The starting design was a 121-residue nanobody modelled against a DUF424 domain-containing protein from Candidatus Pacearchaeota.

Target sequence: MMICIKLHKSYRNVVAVCDANLIGKRFEEGKMQLYCRESFYKEEEISYEEAVKRIKFQSMEDATFNIIGEKSIKAAIEAELINPEYVKTVQKIPFILVLL

Starting nanobody: QWQLVESGGGLVQAGGSLRLSCTASGFIFRLRVMGWYRQTAGNEREWVAFIANDVFIEYADSVEGRFTISRDNAKNTVYLQMNSLKPEDTAVYYCAAGYTYSPDLDGRKYWGQGTPVTVSS

Predicted structure:
Amino acid sequence: MMICIKLHKSYRNVVAVCDANLIGKRFEEGKMQLYCRESFYKEEEISYEEAVKRIKFQSMEDATFNIIGEKSIKAAIEAELINPEYVKTVQKIPFILVLL
Amino acid sequence: QWQLVESGGGLVQAGGSLRLSCTASGFIFRLRVMGWYRQTAGNEREWVAFIANDVFIEYADSVEGRFTISRDNAKNTVYLQMNSLKPEDTAVYYCAAGYTYSPDLDGRKYWGQGTPVTVSS
Repeated sequence: MMICIKLHKSYRNVVAVCDANLIGKRFEEGKMQLYCRESFYKEEEISYEEAVKRIKFQSMEDATFNIIGEKSIKAAIEAELINPEYVKTVQKIPFILVLL
Repeated sequence: QWQLVESGGGLVQAGGSLRLSCTASGFIFRLRVMGWYRQTAGNEREWVAFIANDVFIEYADSVEGRFTISRDNAKNTVYLQMNSLKPEDTAVYYCAAGYTYSPDLDGRKYWGQGTPVTVSS
């Protein structure tokens, strides 16, 4: 299963990461709405292993992150970017808002 | 350098609607987390709604189903549509922008001047 990634260049970069099978889907649960917008998340499709490497590298470059999906969140946890207890869900889809 | 200008506040009867606007300059708007907060006298600012990069929206429990946040990246503007207004919604409403809502970055959150909203019974 592939992971979509996009690097948004700015003074402090934003790395968008999303499971490929979620691209274009919308999720809603109570007060939360989540949209896996292709234009925000998809620049490349990469493997899980490559996603772990890219997340580690960008974390060391002081990027911020926006991550949606089981595989993408697992990659971020393996890359030691995030604490699992801060992961939120919408309709059981795990995600993290913009991070450090 | 970062500037946020709110507008659209005013006096409205309970059950009415208002639309707040916040126009931003001095940063890359589409990449920023935008939100609305409100404050009554003697209290801390209360978070109302939050929108991250057109991809995530969250509302406070007190406004869910009545308020809608949206953004127009071409106009560098975030909106708050407030419907079914209650006297409890009376407050000064502030627009905010930041990189994240992480505690490590709280000191870099930027605020507008505020726009007062009064909801009469």

Residues are numbered sequentially along each chain, not by an antibody scheme. The binder's CDR2 lay alongside a target strand, with Val55, Ile57 and Tyr59 pairing backbone to backbone with target Tyr35, Gln33 and Lys31. Binder Phe56 rested against target Met32, Leu34, Phe95 and Leu97. CDR1 met target His8 and Ser10, CDR3 reached target Arg12, Leu97 and Val98, and framework Asp61 formed a salt bridge with target Lys31. All structures and effects on binding were computed from predicted complexes, and none was measured.

The first mutant, N53Q, lengthened a CDR2 side chain that lay against target Phe40. It was predicted to improve binding greatly and became the current lead. The glutamine kept that contact and hydrogen-bonded to target Asn66, while binder Tyr99 settled against target Arg12. The extra methylene probably let the side chain span this site better, though the hydrogen bond need not have been the cause.

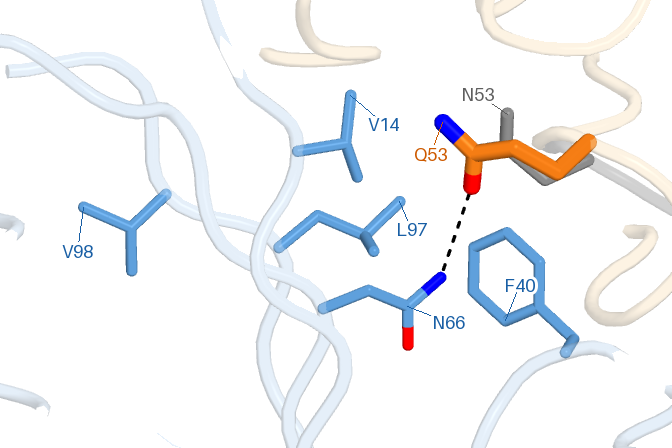
N53Q, with the old side chain in gray, the new one in orange and target residues, including Phe40 and Asn66, in blue. Here and below, any dashes link polar atoms that lie close in one sampled model; only those that persist from model to model count as bonds in the text.

In CDR1, L31S replaced a leucine that leaned on target His8. Predicted binding was severely impaired, and the mutation was dropped. The serine only grazed target Ser10 and Val14, the nanobody shifted, and binder Asp54 lost its hold on target Arg37. Nonpolar bulk against the histidine ring had probably helped to position the whole binder.

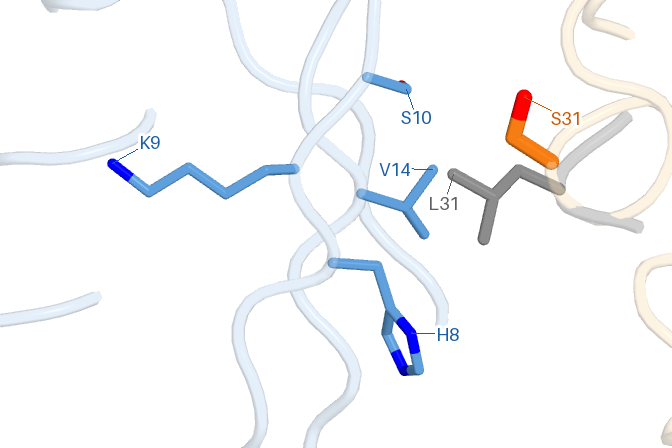
L31S beside target His8, Ser10 and Val14.

R32N+D54G+Y59V+Y99T involved all three CDRs. Binder Arg32 had skimmed target Ser10, Arg12 and Val14, while binder Asp54, Tyr59 and Tyr99 had contacted target Arg37, Lys31 and Arg12, respectively. The mutant was predicted to impair binding and was set aside. Backbone bonds at positions 54 and 59 survived, but packing on both target arginines was lost and the binder moved. That loss may have mattered, although no single mutation could be blamed.

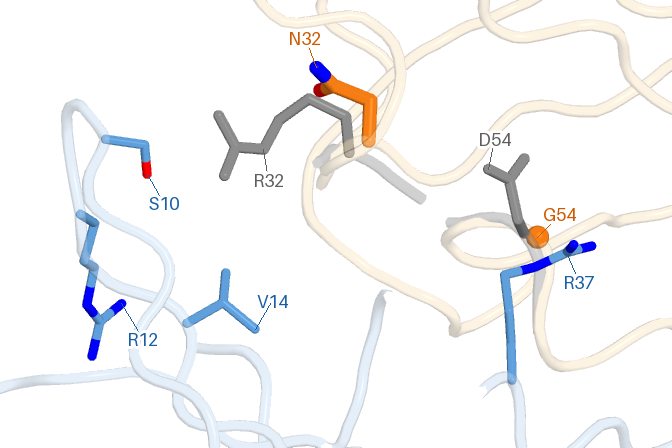
D54G and R32N with target Ser10, Arg12, Val14 and Arg37.

R108G removed a CDR3 side chain that had no stable contact with the target. Predicted binding stayed about the same, so the current lead was retained. The glycine made no contact either, and binder Tyr99 slipped off target Arg12, suggesting that neither the removed arginine nor that packing contributed much.

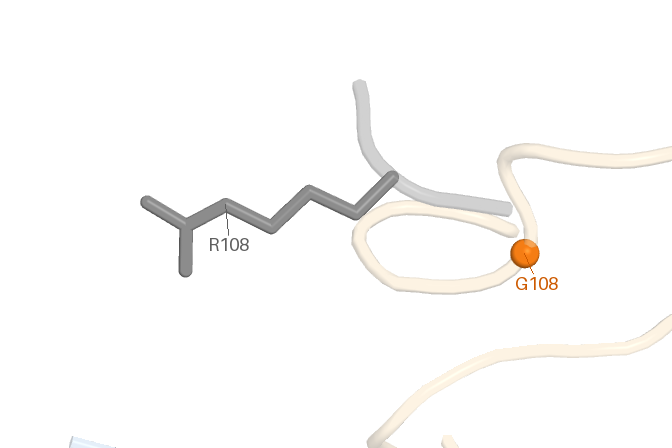
R108G, with the old binder overlaid on the new pose and no target residue near enough to draw.

R30K+D54H+Y99N+T100S again altered binder Asp54 and Tyr99, the partners of target Arg37 and Arg12. Binder Arg30 had lightly touched target His8, as binder Thr100 had target Leu97 and Leu99. A large impairment of binding was predicted, and the mutant was discarded. It could not be placed reliably on the target, so its contacts offered no explanation.

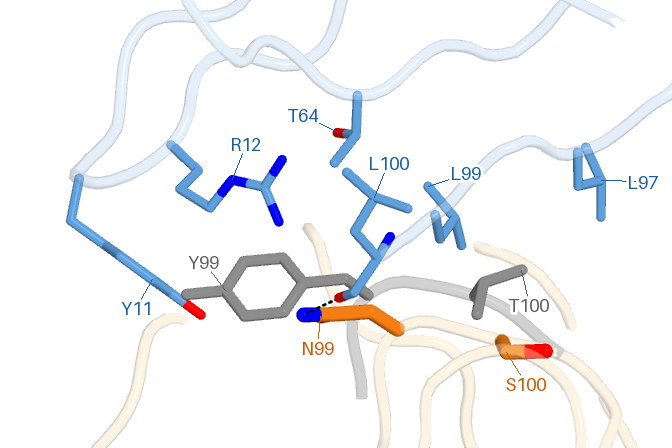
Y99N and T100S with target Tyr11, Arg12, Leu97 and Leu99.

R32Y+V33A+Q53N changed the loosely contacting binder Arg32 and its unengaged neighbour Val33, and shortened the glutamine that spanned target Phe40 and Asn66. The combination was predicted to impair binding severely and was not kept. No dependable pose emerged. Reversing N53Q plausibly contributed, but the CDR1 mutations could also have played a part.

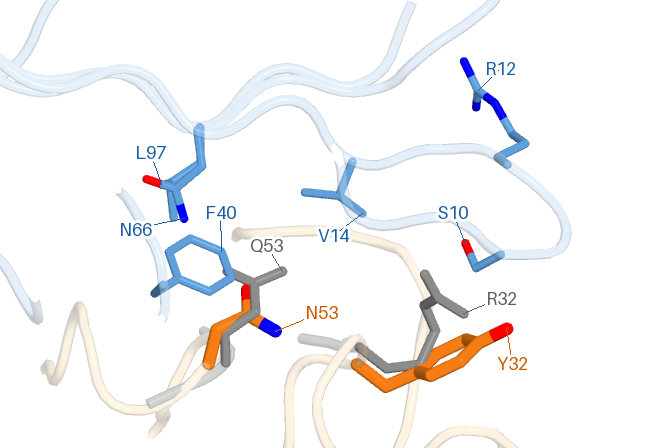
Q53N and R32Y with target Arg12, Val14, Phe40 and Asn66.

P103K put a positive charge in place of a CDR3 proline that had no lasting target contact. It left predicted binding essentially unchanged, and the current lead stood. The lysine came near the like charge of target Lys88, and binder Tyr99 left target Arg12. A flexible lysine may have been able to tolerate that neighbour at little cost.

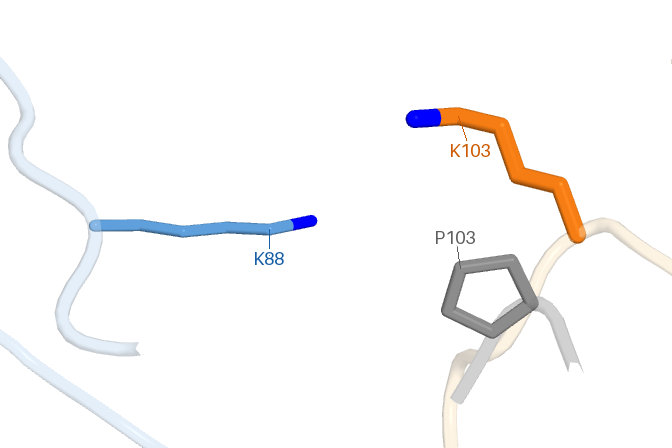
P103K and target Lys88.

I57Q changed a CDR2 residue whose backbone paired with target Gln33. It was predicted to impair binding, and isoleucine was retained. The contacts did not account for this: the pairing persisted, the glutamine added packing on Gln33, binder Ala52 met target Leu97, and binder Asp54 gained a salt bridge with target Arg37. One possibility was that β-branched isoleucine better supported the extended backbone needed for strand pairing.

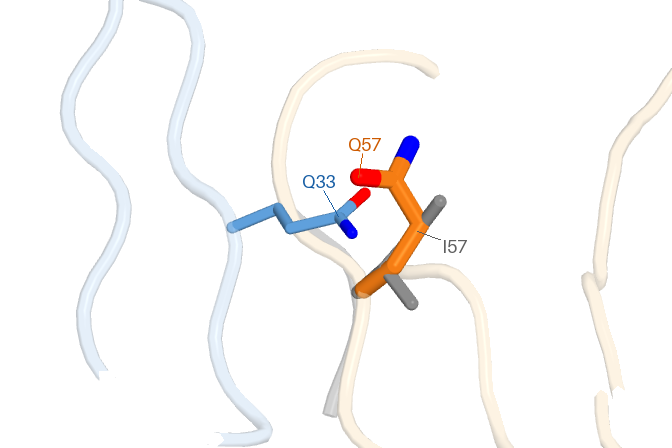
I57Q next to target Gln33.

In I28T+Y99H+T100G, the original isoleucine had rested on target Ser10, the tyrosine on target Arg12, and the threonine lightly on target Leu97 and Leu99. Predicted binding improved, making this mutant the current lead. Binder His99 packed against and hydrogen-bonded to target Tyr11, which binder Trp2 also reached, while Thr28 and Gly100 made only glancing contacts. Engaging Tyr11, perhaps helped by glycine's flexibility, was a plausible reason, but the mutations were not separated.

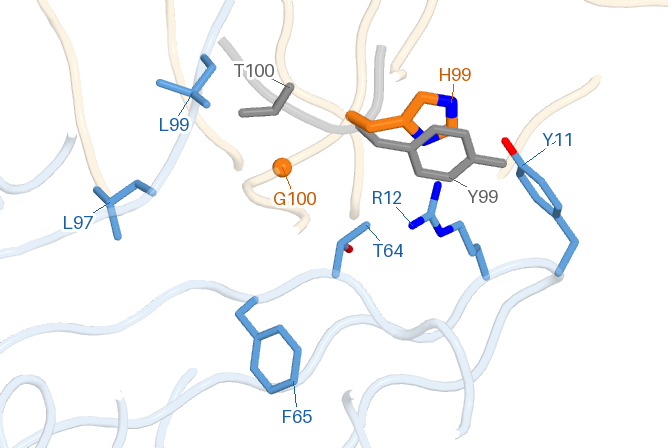
Y99H and T100G among target Tyr11, Arg12, Thr64, Phe65 and Leu97.

Y59Q+G100L+Y101M replaced that glycine and two binder tyrosines. Tyr59 had paired with the backbone of target Lys31. Tyr101 had hydrogen-bonded to the backbone of target Phe65, Leu81, Asn83 and Leu97, nestling among target Leu81, Ile82, Tyr86, Ile96 and Leu99. The mutant was predicted to impair binding and was rejected. Binder Gln59 preserved the pairing, but Met101 lay only on target Leu97 and Val98, Leu100 scarcely made contact, and binder Trp2 left target Tyr11. Losing the aromatic side chain or the flexible glycine may have unseated CDR3.

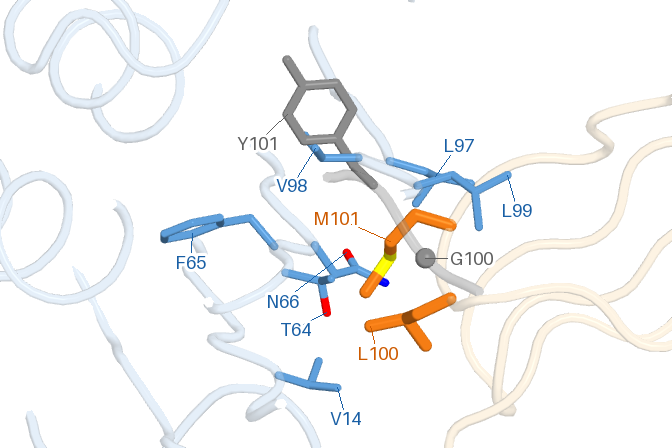
Y101M and G100L near target Phe65, Leu97, Val98 and Leu99, with the old binder overlaid on the new pose.

R32A+A52V+S102N+R108L removed two binder arginines: Arg32, which brushed target residues 10 to 12 and Val14, and the unengaged Arg108. Binder Ala52 had just reached target Leu97 and Val98, and binder Ser102 had hydrogen-bonded to target Arg12. An improvement in binding was predicted, and all four mutations were carried forward. Val52 now packed against target Leu97, whereas the other new residues made no stable contact. Better nonpolar filling or less positive charge near target Arg12 could have explained the gain.

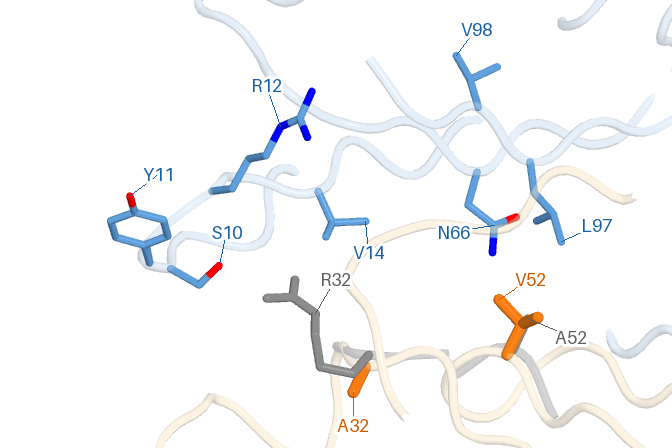
A52V and R32A with target Tyr11, Arg12, Leu97 and Val98.

D54F+I57N+H99W+Y101N altered the binder's contacts with target Arg37, Gln33, Tyr11 (by then a faint one) and Leu97, respectively. It was predicted to impair binding sharply and went no further. Phe54 still held target Arg37, Asn57 added a hydrogen bond to target Gln33, Trp99 met target Val14, and Asn101 paired with the backbone of target Val98. These contacts may not have offset the loss of a strand-favouring isoleucine, a negative charge beside Arg37 and packing on Leu97.

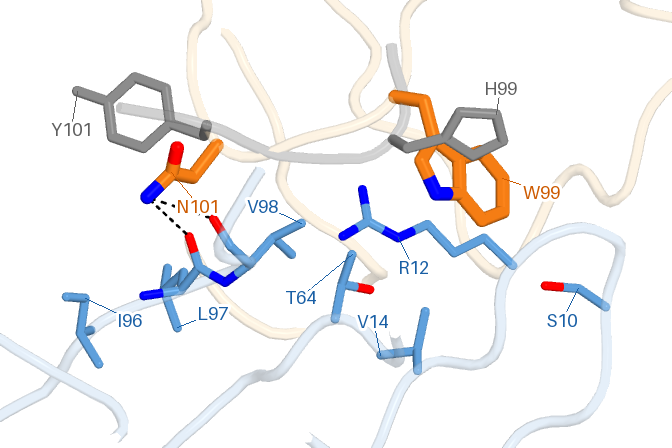
Y101N and H99W with target Val14, Leu97 and Val98.

G98S added a small side chain at a CDR3 position without a steady target partner. The predicted effect on binding was negligible, and glycine stayed. The serine found no partner either, although binder Tyr101 gained contact with target Leu99. The loop apparently had room for the addition.

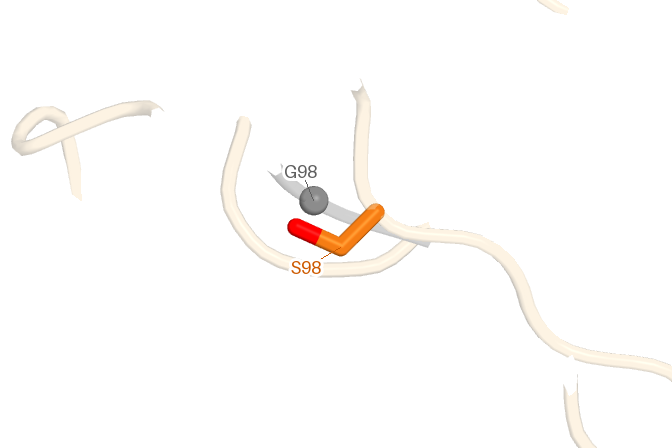
G98S, with no target residue close enough to show.

Q53M exchanged the glutamine touching target Phe40 and Asn66 for a nonpolar residue of similar length. Binding was predicted to be about equal, so the current lead kept glutamine. Methionine gave up the hydrogen bond but lay against target Val14 and Phe40. Together with N53Q, this suggested that reach and filling mattered more here than that particular bond.

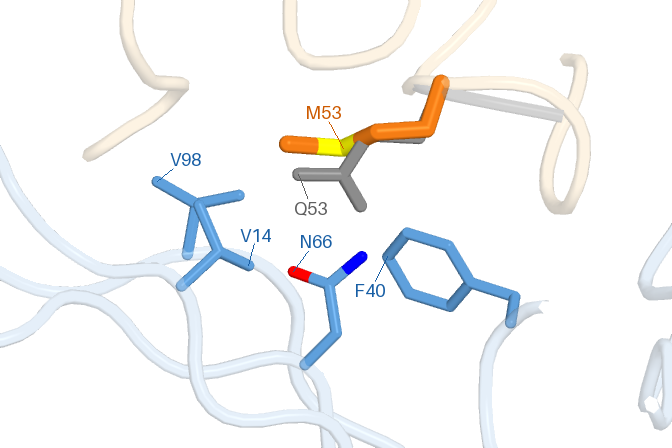
Q53M among target Val14, Phe40 and Asn66.

Q53P+H99Y+G107A changed the same glutamine, along with binder His99, at the edge of target Tyr11, and the unengaged binder Gly107. Predicted binding was greatly impaired, and the set was abandoned. Pro53 still touched target Phe40 but had no bond to Asn66, Tyr99 grazed target Leu99, and Ala107 remained free. Proline's short reach and constrained backbone were plausible causes, as was the departure from target Tyr11.

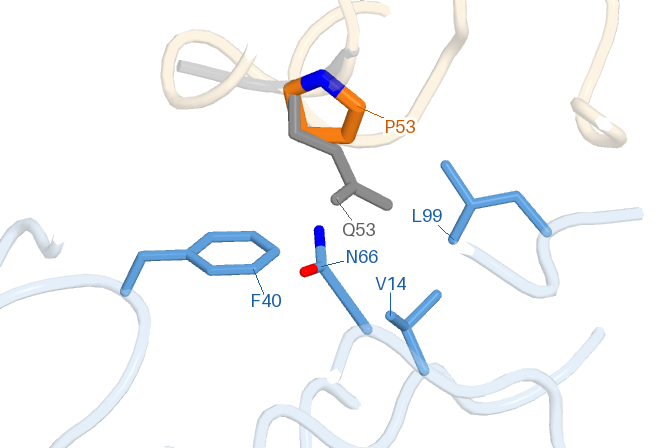
Q53P with target Val14, Phe40 and Asn66.

G107A was then made alone, replacing a glycine that had no regular target contact. It made no appreciable difference to predicted binding and was not adopted. The alanine merely brushed target Leu99. This pointed to Q53P, H99Y or both as the likelier source of the preceding loss.

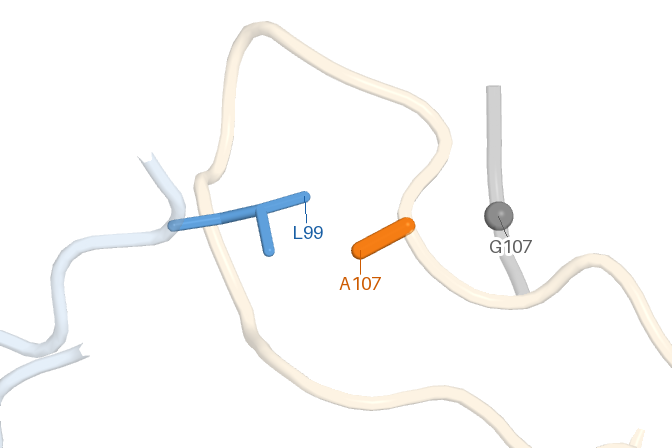
G107A near target Leu99, with the old binder superimposed on the new pose.

P103K+L105P+G107A combined mutations at three CDR3 positions, none of which steadily touched the target in the current lead. The mutant was predicted to improve binding and took over as the current lead. The new residues also stayed clear of the target, so contacts did not explain the gain. Because P103K and G107A had each been neutral, the former in an earlier background, Pro105 or the combination may have favoured a suitable loop shape.

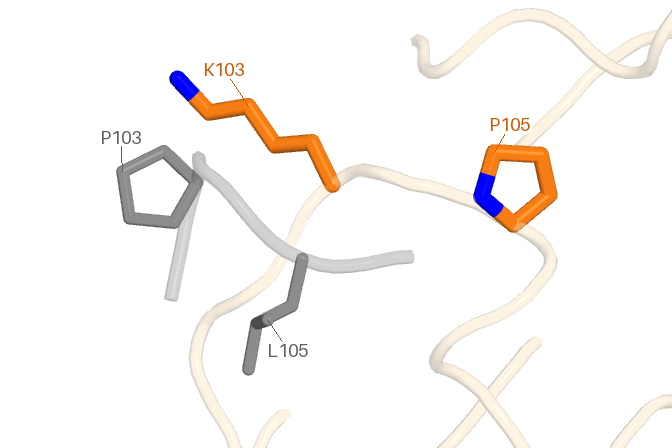
P103K and L105P, with the old binder overlaid on the new pose and no target residue within drawing range.

F56R+E58L+Y59T+Y101N replaced binder Phe56, seated on target Met32, Leu34, Phe95 and Leu97, together with binder Glu58, Tyr59 and Tyr101, which lay on target Met32, Lys31 and Leu97, respectively. It was predicted to impair binding heavily and was discarded. Arg56 hydrogen-bonded to target Asn66 and the backbone of Ile67 and Ile96, but lost Met32 and Leu97. Binder Leu58 covered target Lys31 and Met32, Thr59 kept only its backbone pairing, and binder positions 52 and 101 both left target Leu97. Putting a charge into a nonpolar patch while uncovering Leu97 was probably costly.

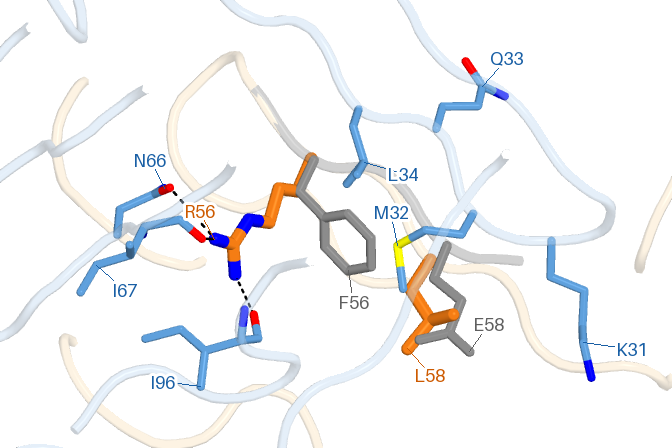
F56R and E58L with target Lys31, Met32, Leu34 and Asn66.

Q53M+V55N+F56L revisited binder Gln53 and Phe56 and changed Val55, which sat against target Phe40 and Tyr41. A large impairment of binding was predicted, leaving the current lead in place. Met53 touched target Val14, Phe40 and Asn66. Asn55 kept its strand pairing and hydrogen-bonded to target Tyr41 and Asn66 but lost Phe40, and Leu56 fell short of target Met32. Since Q53M alone had been neutral, reduced nonpolar packing at position 55, 56 or both was the likely cause.

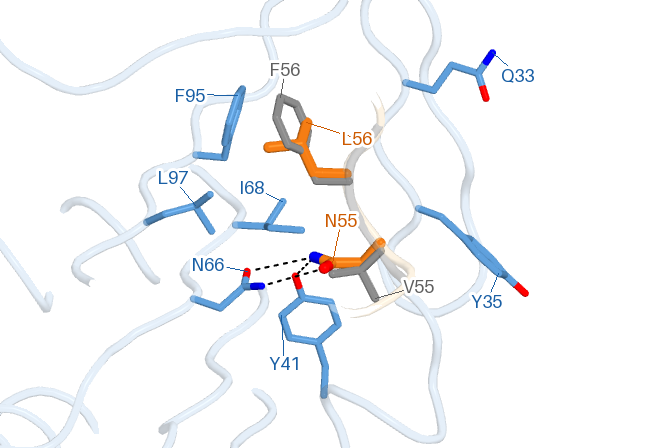
V55N and F56L with target Tyr35, Tyr41, Asn66, Phe95 and Leu97.

The best design overall carried I28T+R32A+A52V+N53Q+Y99H+T100G+S102N+P103K+L105P+G107A+R108L. Its interface was modelled with confidence, and its predicted binding was greatly improved over the start.

Final nanobody: QWQLVESGGGLVQAGGSLRLSCTASGFTFRLAVMGWYRQTAGNEREWVAFIVQDVFIEYADSVEGRFTISRDNAKNTVYLQMNSLKPEDTAVYYCAAGHGYNKDPDALKYWGQGTPVTVSS

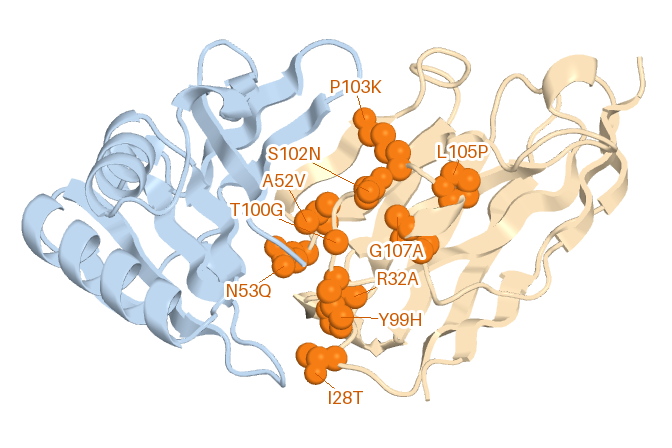
The whole final complex, with the target in pale blue, the binder in pale orange and side chains that differ from the start as orange spheres.

Against this target, the predictions favoured a binder whose CDR2 paired with the backbone of target Lys31, Gln33 and Tyr35 and covered the adjoining nonpolar surface. That meant valine at binder position 55 against target Phe40 and Tyr41, phenylalanine at 56 against target Met32, Leu34, Phe95 and Leu97, and isoleucine at 57. Position 53 called for a long side chain, either glutamine or methionine, and position 31 for leucine against target His8. Around this core, binder Val52 and Tyr101 covered target Leu97, Asp54 met target Arg37, Tyr59 and Asp61 held target Lys31, and His99 engaged target Tyr11. Single mutations supported the preferences at positions 31, 53 and 57, while the rest depended on combined mutants or modelled contacts alone. The predictions argued against shortening residue 31 or 53, removing the tyrosines at 59 and 101, and trading nonpolar CDR2 side chains for polar or charged ones, even when the replacements made extra hydrogen bonds.